The binder covered a mostly helical surface of the HPt domain-containing protein from Lacipirellula. On this surface, leucine, methionine and tyrosine side chains formed a hydrophobic patch beside a stretch rich in glycine and serine, with charged residues around them.

Target sequence: MTTSSSDGEEGLGELLAMYASEMPARIESIRKAVATNNREQLKRLFHQLVGSAGSYGFDSLSVEARKVELALGANASIDDLLSDIDAVLRLCERVIAK

Starting minibinder, 84 residues: SKKEENKEFLIFLMDGFSEKYLKKLKKFVLKNGRPPLNQLYIAEEDENGDPIFESKDGKHRITYKEVLDAIDELIEKKKKEAAQ

Structure prediction before any mutation:
């Protein structure tokens, strides 16, 4: 059913597949921002993840990403957020596996 | 203004998408009359039959034109970023 993007709701499957196909690059960008202690980029990446995941009903991913985004905005240490960030990345991997 | 608030909300929802994705999203919206965004639902129609959306939290009332304009703005933003 989800093989064509030219008619109606059939295009939804292609959009979701494209979102999932772009997730590995997003994961890598997050890992790089953590490794380089790039707080501003990390906040931006999580902000984008909250919006996009919520838009497709990946609610657990969006909720957990928002917790990290808010903590970064409140100047929590990235080191203190590592386990939370890892949990978000595991949820991202579930999007890929679909 | 309400229009600026709507634009900021739509950018929040869609800024995480690539230029390639946004182009396909625009085609989907033009064909189906609605974005496939869980955060928006059709609340009513305007005088021309175009849908008017409401955000899931009830804070935004967004027109069909505003959705298309926000997608276009984001496509240009992503294209500009890729050229740098």
């Amino acid at each position: 059913m989800t093989t064509s993007s030219s008619d109606g709701e059939e295009g939804l499957g292609e959009l979701l597949a494209m979102y999932a196909s772009e997730m590995p690059a997003r994961i890598e960008s997050i890992r790089k921002a953590v490794a380089t202690n790039n707080r501003e980029q990390l906040k931006r990446l999580f902000h984008q993840l909250v919006g996009s995941a919520g838009s497709y009903g990946f609610d657990s991913l969006s909720v957990e990403a928002r917790k990290v985004e808010l903590a970064l905005g409140a100047n929590a240490s990235i080191d203190d957020l590592l386990s939370d960030i890892d949990a978000v990345l595991r949820l991202c991997e579930r999007v890929i596996a679909k | 203004s309400k229009k600026e608030e709507n634009k900021e909300f739509l950018i929040f929802l869609m800024d995480g998408f690539s230029e390639k994705y946004l182009k396909k999203l625009k085609k989907f919206v033009l064909k189906n009359g609605r974005p496939p965004l869980n955060q928006l639902y059709i609340a009513e129609e305007d005088e021309n039959g175009d849908p008017i959306f409401e955000s899931k939290d009830g804070k935004h009332r967004i027109t069909y034109k505003e959705v298309l304009d926000a997608i276009d703005e984001l496509i240009e933003k992503k294209k500009k970023e890729a050229a740098q």

All structures and binding outcomes here were computed predictions, and none was measured in the laboratory. Each step edited the incumbent, the best design up to that point.

Step 1 changed binder serine 18 to asparagine and phenylalanine 28 to methionine. Ser18, in a loop, had hydrogen-bonded to target Glu22, while Phe28, in helix 2, had rested on target Gly11, Leu12 and Leu15. The pair was predicted to diminish binding. No reliable complex emerged, so neither edit could be blamed individually.

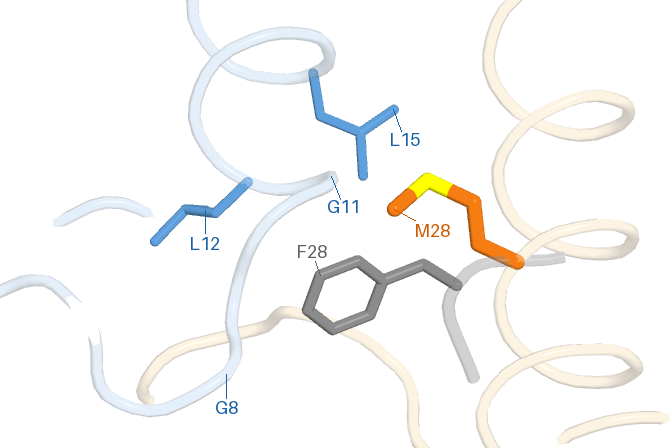
Phenylalanine 28 to methionine, with the old side chain in gray, the new in orange, and target Gly8, Gly11, Leu12 and Leu15 in blue. In every panel, a dashed line is a polar contact in that particular model; the text follows the consensus of the predictions, so the two can differ.

Step 2 changed glutamine 39 to threonine, in a binder loop that only grazed target Gly54 and Ser55 at this position. The result was about level by the score, and the incumbent stayed. Threonine brushed the same residues, suggesting that neither side chain contributed much.

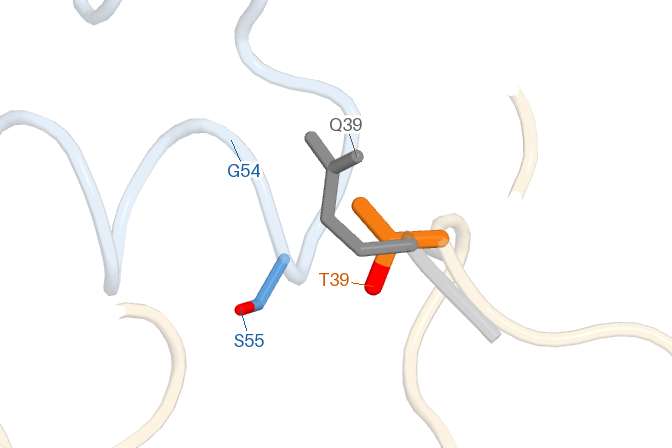
Glutamine 39 to threonine, beside target Gly54 and Ser55.

Step 3 reversed a charge in binder helix 2, taking lysine 23 to glutamate. The lysine had no lasting contact with the target. Predicted binding was essentially unchanged, and the edit was dropped. Glutamate found no partner either, which probably explained the indifference to charge.

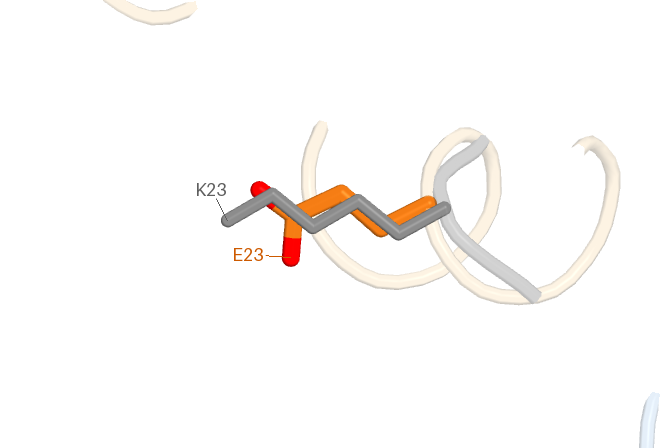
Lysine 23 to glutamate, with no target residue near enough to draw.

In step 4, the edit was phenylalanine 12 to histidine in binder helix 1, where the ring had lain against target His47, Val50 and Gly51. The variant was inferior by the score and could not be placed on the target with confidence. Histidine is smaller and more polar, and was probably a poorer cover for the valine and the exposed backbone at the glycine.

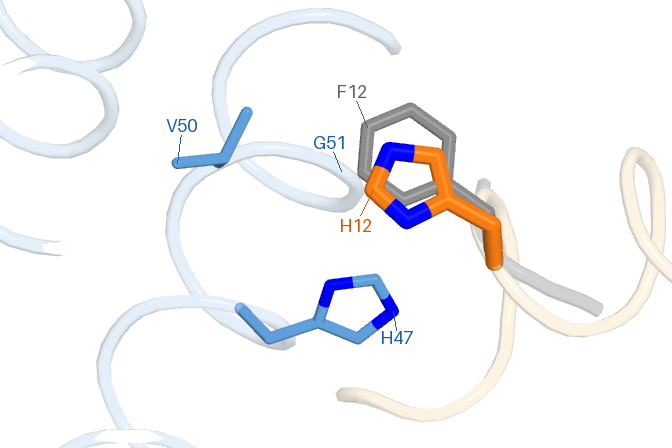
Phenylalanine 12 to histidine, with target His47, Val50 and Gly51.

Step 5 combined leucine 13 to histidine in helix 1 with glycine 16 to tyrosine in the following loop. These binder residues had made backbone hydrogen bonds to target Ser55 and Arg26, respectively. Predicted binding diminished, and the bound arrangement was uncertain. Side chains can disturb backbone bonds by crowding or reshaping the chain, and either edit might have done so.

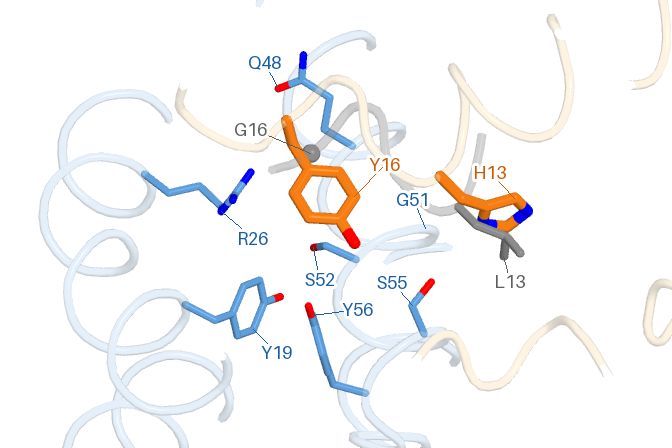
Leucine 13 to histidine and glycine 16 to tyrosine, among target residues including Tyr19, Arg26, Gln48 and Ser55.

Step 6 made two edits in binder helix 2, tyrosine 21 to proline and lysine 31 to arginine. Tyr21 had touched target Leu15, Met18, Tyr19 and Tyr56, hydrogen-bonding to the last, whereas Lys31 had no regular partner. By the score, the design was inferior. It yielded no dependable complex. Proline was the likelier cause, since it removed a well-packed ring and lacks the amide hydrogen that a helix uses.

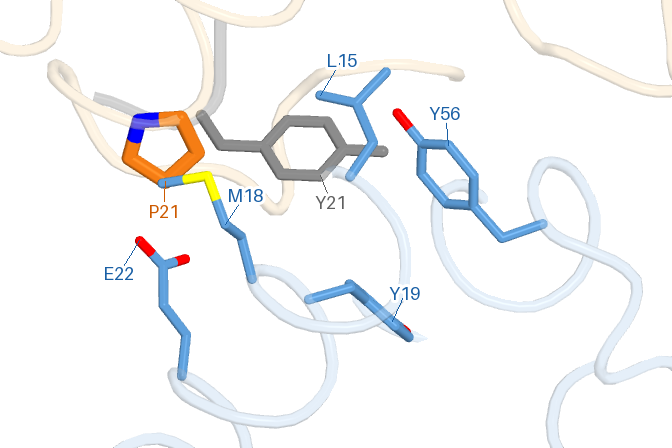
Tyrosine 21 to proline, facing target Leu15, Met18, Tyr19 and Tyr56.

Step 7 changed that same tyrosine 21 to leucine, along with aspartate 69 to glutamate at a helix 3 position that did not engage the target. Together they were predicted to boost binding, and both entered the incumbent. Binder Leu21 packed against target Leu15, Met18 and Tyr19 without the hydrogen bond to Tyr56, and binder Pro36 gained contact with target Leu15. Glu69 remained out of the interface. Leucine, nonpolar and comfortable in helices, plausibly suited the patch better, although it was not tested alone.

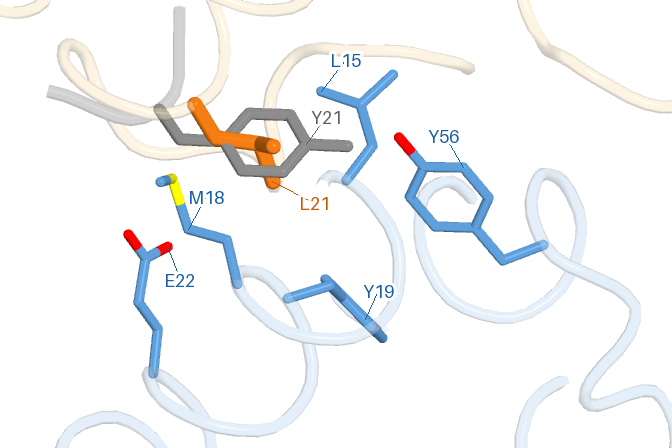
Tyrosine 21 to leucine, facing target Leu15, Met18, Tyr19 and Tyr56.

Step 8 paired leucine 37 to phenylalanine with lysine 77 to isoleucine. The binder's loop leucine had leaned on target Ser55, and its helix 3 lysine had sat near the like charge of target Arg44. The design roughly tied with the incumbent and was not kept. Phe37 still met Ser55, and Ile77 made no steady contact. Removing a possible repulsion brought no evident gain, for reasons the contacts left unclear.

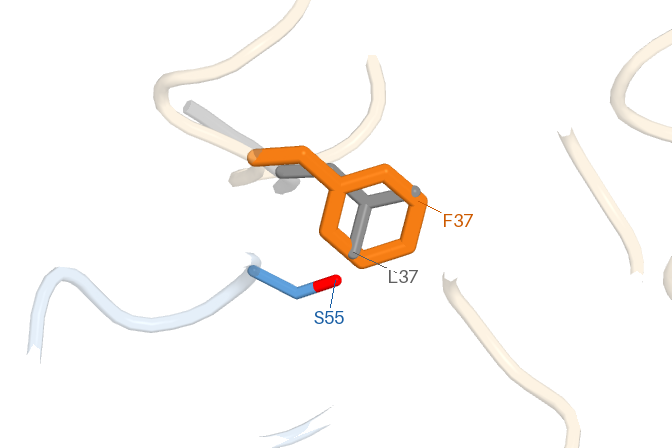
Leucine 37 to phenylalanine, next to target Ser55.

Step 9 took binder aspartate 15 to tyrosine. In the incumbent, this loop residue had lain against target Gln48 and hydrogen-bonded to it through both backbone and side chain. The edit was predicted to diminish binding. Tyrosine touched target His47 and Gln48 but made neither bond, so the added packing apparently did not repay the lost polar contacts.

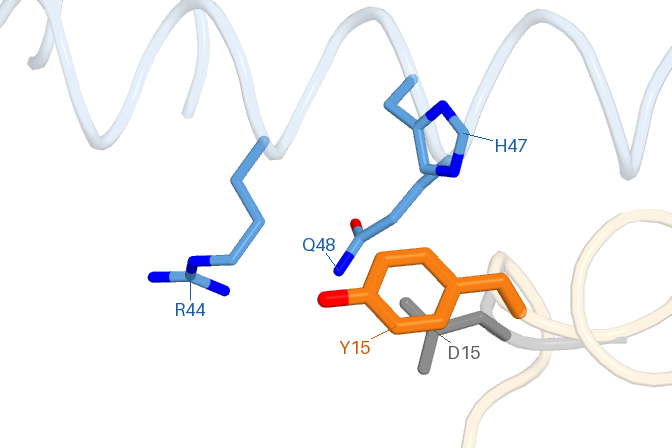
Aspartate 15 to tyrosine, near target Arg44, His47 and Gln48.

In step 10, the sole edit was glycine 16 to leucine, at the binder loop position whose backbone bonded to target Arg26. This design was far inferior by the score, and no trustworthy placement was found. Glycine fits tight spaces and adopts backbone angles that strain other residues, and either property might have been needed here.

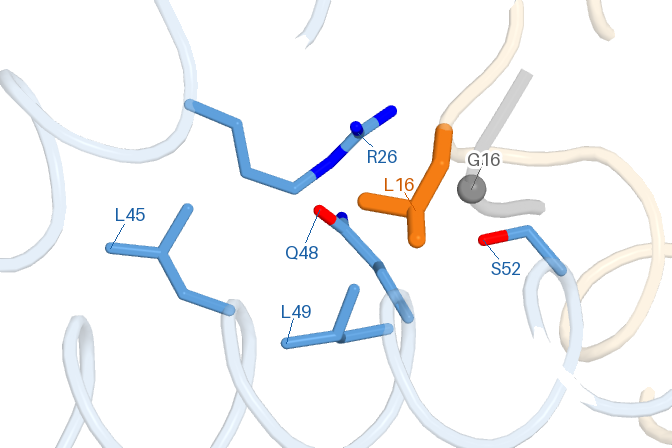
Glycine 16 to leucine, among target Arg26, Leu45, Gln48, Leu49 and Ser52.

Step 11 changed binder leucine 13 to phenylalanine and phenylalanine 17 to alanine. Leu13 had supplied a backbone bond to target Ser55, and the loop residue Phe17 had nestled against target Tyr19, Ser52 and Tyr56. The combination proved inferior by the score. Phe13 kept its bond, but Ala17 lost hold of the target, and hydrogen bonds from binder Asp15 to target Gln48 and from Gly16 to target Arg26 disappeared. Shortening residue 17 may have loosened the loop, though the two edits were not separated.

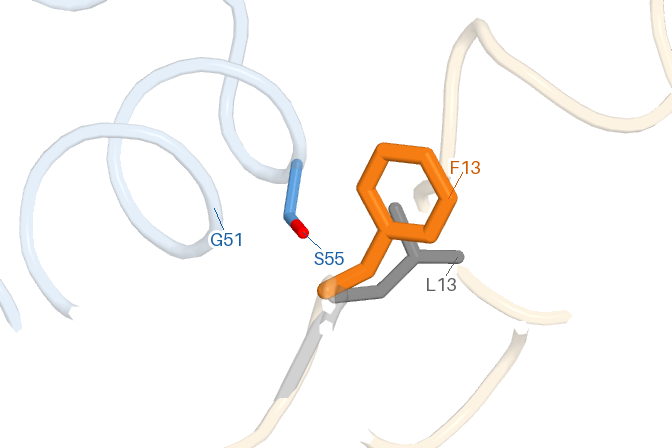
Leucine 13 to phenylalanine, beside target Gly51 and Ser55.

Step 12 changed glycine 16 to phenylalanine, again at the binder's backbone link to target Arg26. Binding was predicted to diminish. The link survived, and the ring reached target Tyr19, Glu22, Arg26, Gln48 and Ser52. However, binder Leu13 lost its bond to target Ser55, while binder Phe17 and Leu21 lost contact with target Ser52 and Tyr19, respectively. The ring seemed to gain its contacts at its neighbours' expense.

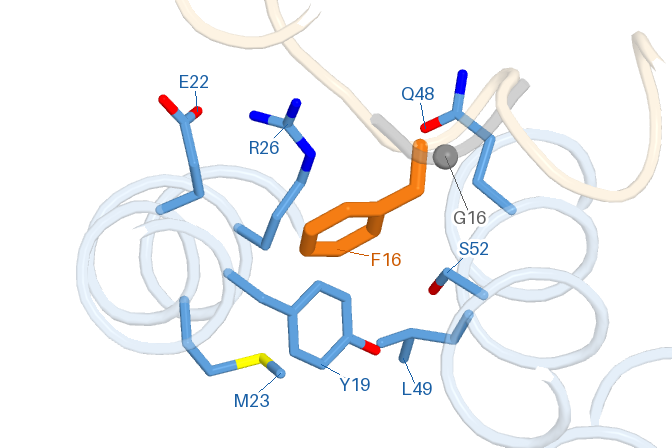
Glycine 16 to phenylalanine, with target residues including Tyr19, Glu22, Arg26, Gln48 and Ser52.

Step 13 joined phenylalanine 17 to methionine with isoleucine 42 to proline. Binder Phe17 had contacted target Tyr19, Ser52 and Tyr56, while Ile42, in strand 1, had lain outside the interface. The pair was predicted to boost binding greatly, and this design became the incumbent. Met17 touched only target Tyr56, but binder Leu21, Leu25 and Asn38 gained contacts with target Tyr56, Leu15 and Gly57, respectively. Flexible methionine may have let the surfaces settle together. Pro42, although still out of contact, could also have acted through the binder's fold, so the credit could not be divided.

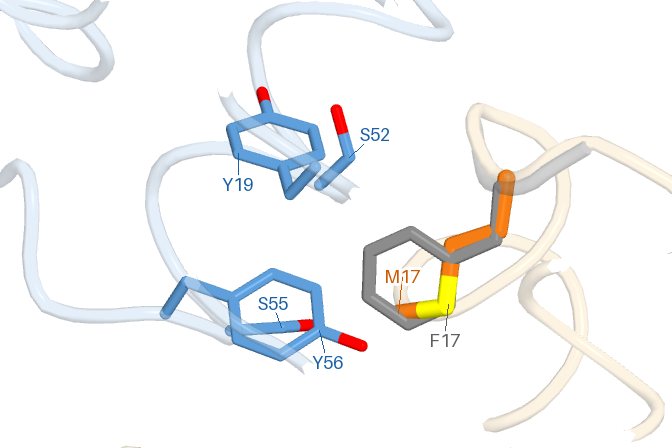
Phenylalanine 17 to methionine, near target Tyr19, Ser52, Ser55 and Tyr56.

Step 14 changed leucine 21 to alanine and lysine 24 to phenylalanine in binder helix 2. Leu21 had covered target Leu15, Met18, Tyr19 and Tyr56, and Lys24 had lain along target Met18. Predicted binding diminished sharply. Phe24 spread over target Gly11, Glu14, Leu15 and Met18, but Ala21 scarcely reached Leu15 and Met18, and binder Met17, Leu25 and Phe28 each lost a contact. Most likely, a new ring nearby could not make up for a gap at the centre of the patch, though the ring itself might have been disruptive.

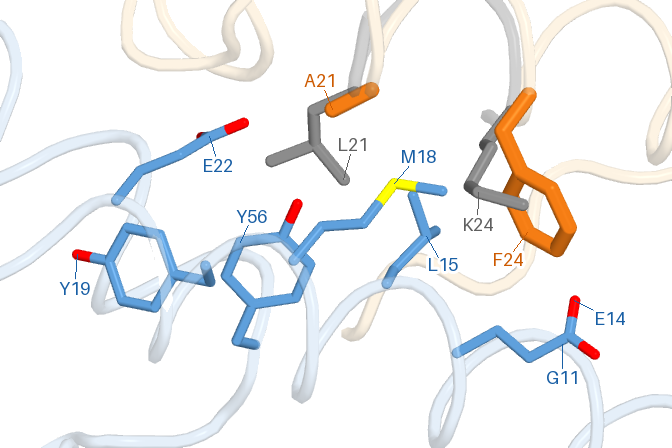
Leucine 21 to alanine and lysine 24 to phenylalanine, opposite target residues including Glu14, Leu15, Met18, Tyr19 and Tyr56.

Step 15 took phenylalanine 28 to valine in binder helix 2, where the ring had spanned target Gly8, Gly11, Leu12 and Leu15. The variant was superior by the score and replaced the incumbent. Valine touched only Gly11 and Leu15, while binder Lys24 gained contact with target Leu15. A compact side chain may have let the helices fit more snugly than a ring did. That reading agreed with the result for the longer methionine in step 1, although a second edit clouded that comparison.

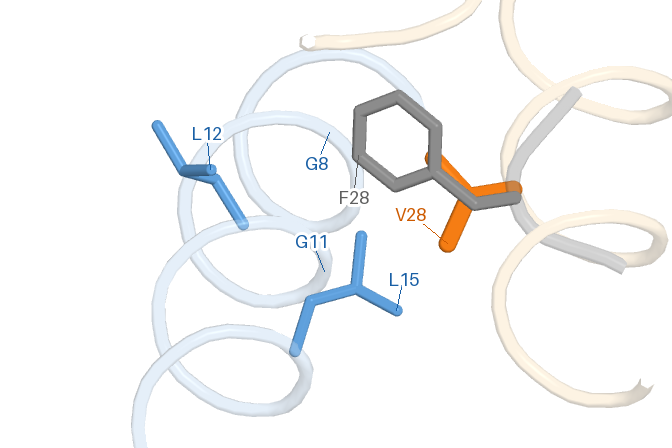
Phenylalanine 28 to valine, with target Gly8, Gly11, Leu12 and Leu15.

Step 16 changed binder glycine 16 to tryptophan, where the loop backbone still bonded to target Arg26. By the score, the result was far inferior, and its position on the target was unresolved. As with tyrosine, leucine and phenylalanine, the loop probably lacked either the room or the backbone geometry to take a large side chain without cost.

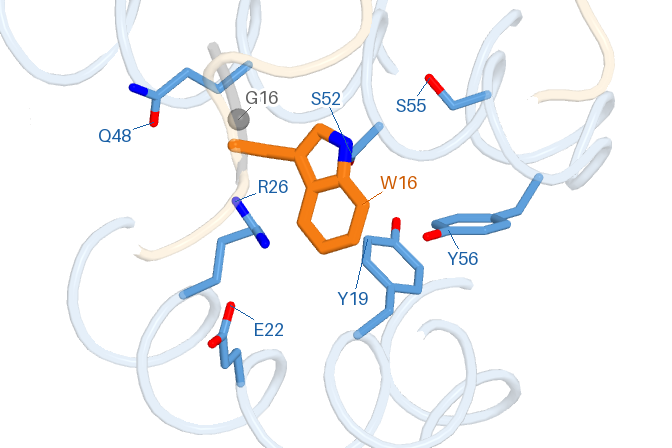
Glycine 16 to tryptophan, among target residues including Tyr19, Glu22, Arg26, Gln48 and Ser52.

The best design overall came from step 15. It carried phenylalanine 17 to methionine, tyrosine 21 to leucine, phenylalanine 28 to valine, isoleucine 42 to proline and aspartate 69 to glutamate. It was far superior to the start by the score, and its interface was predicted with confidence.

Final sequence: SKKEENKEFLIFLMDGMSEKLLKKLKKVVLKNGRPPLNQLYPAEEDENGDPIFESKDGKHRITYKEVLEAIDELIEKKKKEAAQ

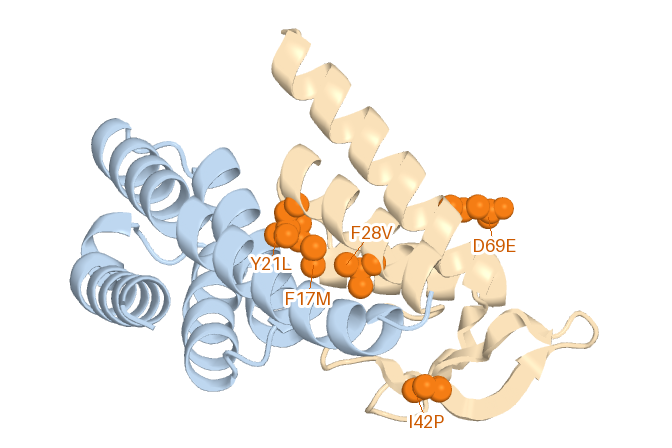
The whole final complex, with the target in pale blue, the binder in pale orange and the side chains that differ from the start as orange spheres.

Against this target, the predictions favored moderately sized, nonaromatic side chains on the hydrophobic patch: binder Leu21 on target Leu15, Met18, Tyr19 and Tyr56, binder Met17 on target Tyr56, and binder Val28 on target Gly11 and Leu15. Of these, only valine was tested alone. Elsewhere they favored keeping a nonpolar ring at binder position 12, over target His47, Val50 and Gly51, a hydrogen-bonding aspartate at 15 for target Gln48, and glycine at 16 beside target Arg26. The best design also retained backbone bonds from binder Leu13 and Asn38 to target Ser55, a hydrogen bond from binder Ser18 to target Glu22, and a salt bridge from binder Lys24 to target Glu14. The predictions disfavored bulk at binder position 16, histidine at 12, tyrosine at 15 and, on the evidence of paired edits, alanine at 17 or 21 and proline at 21. They tended to reward side chains that let their neighbours fit, even when those side chains touched less of the target themselves.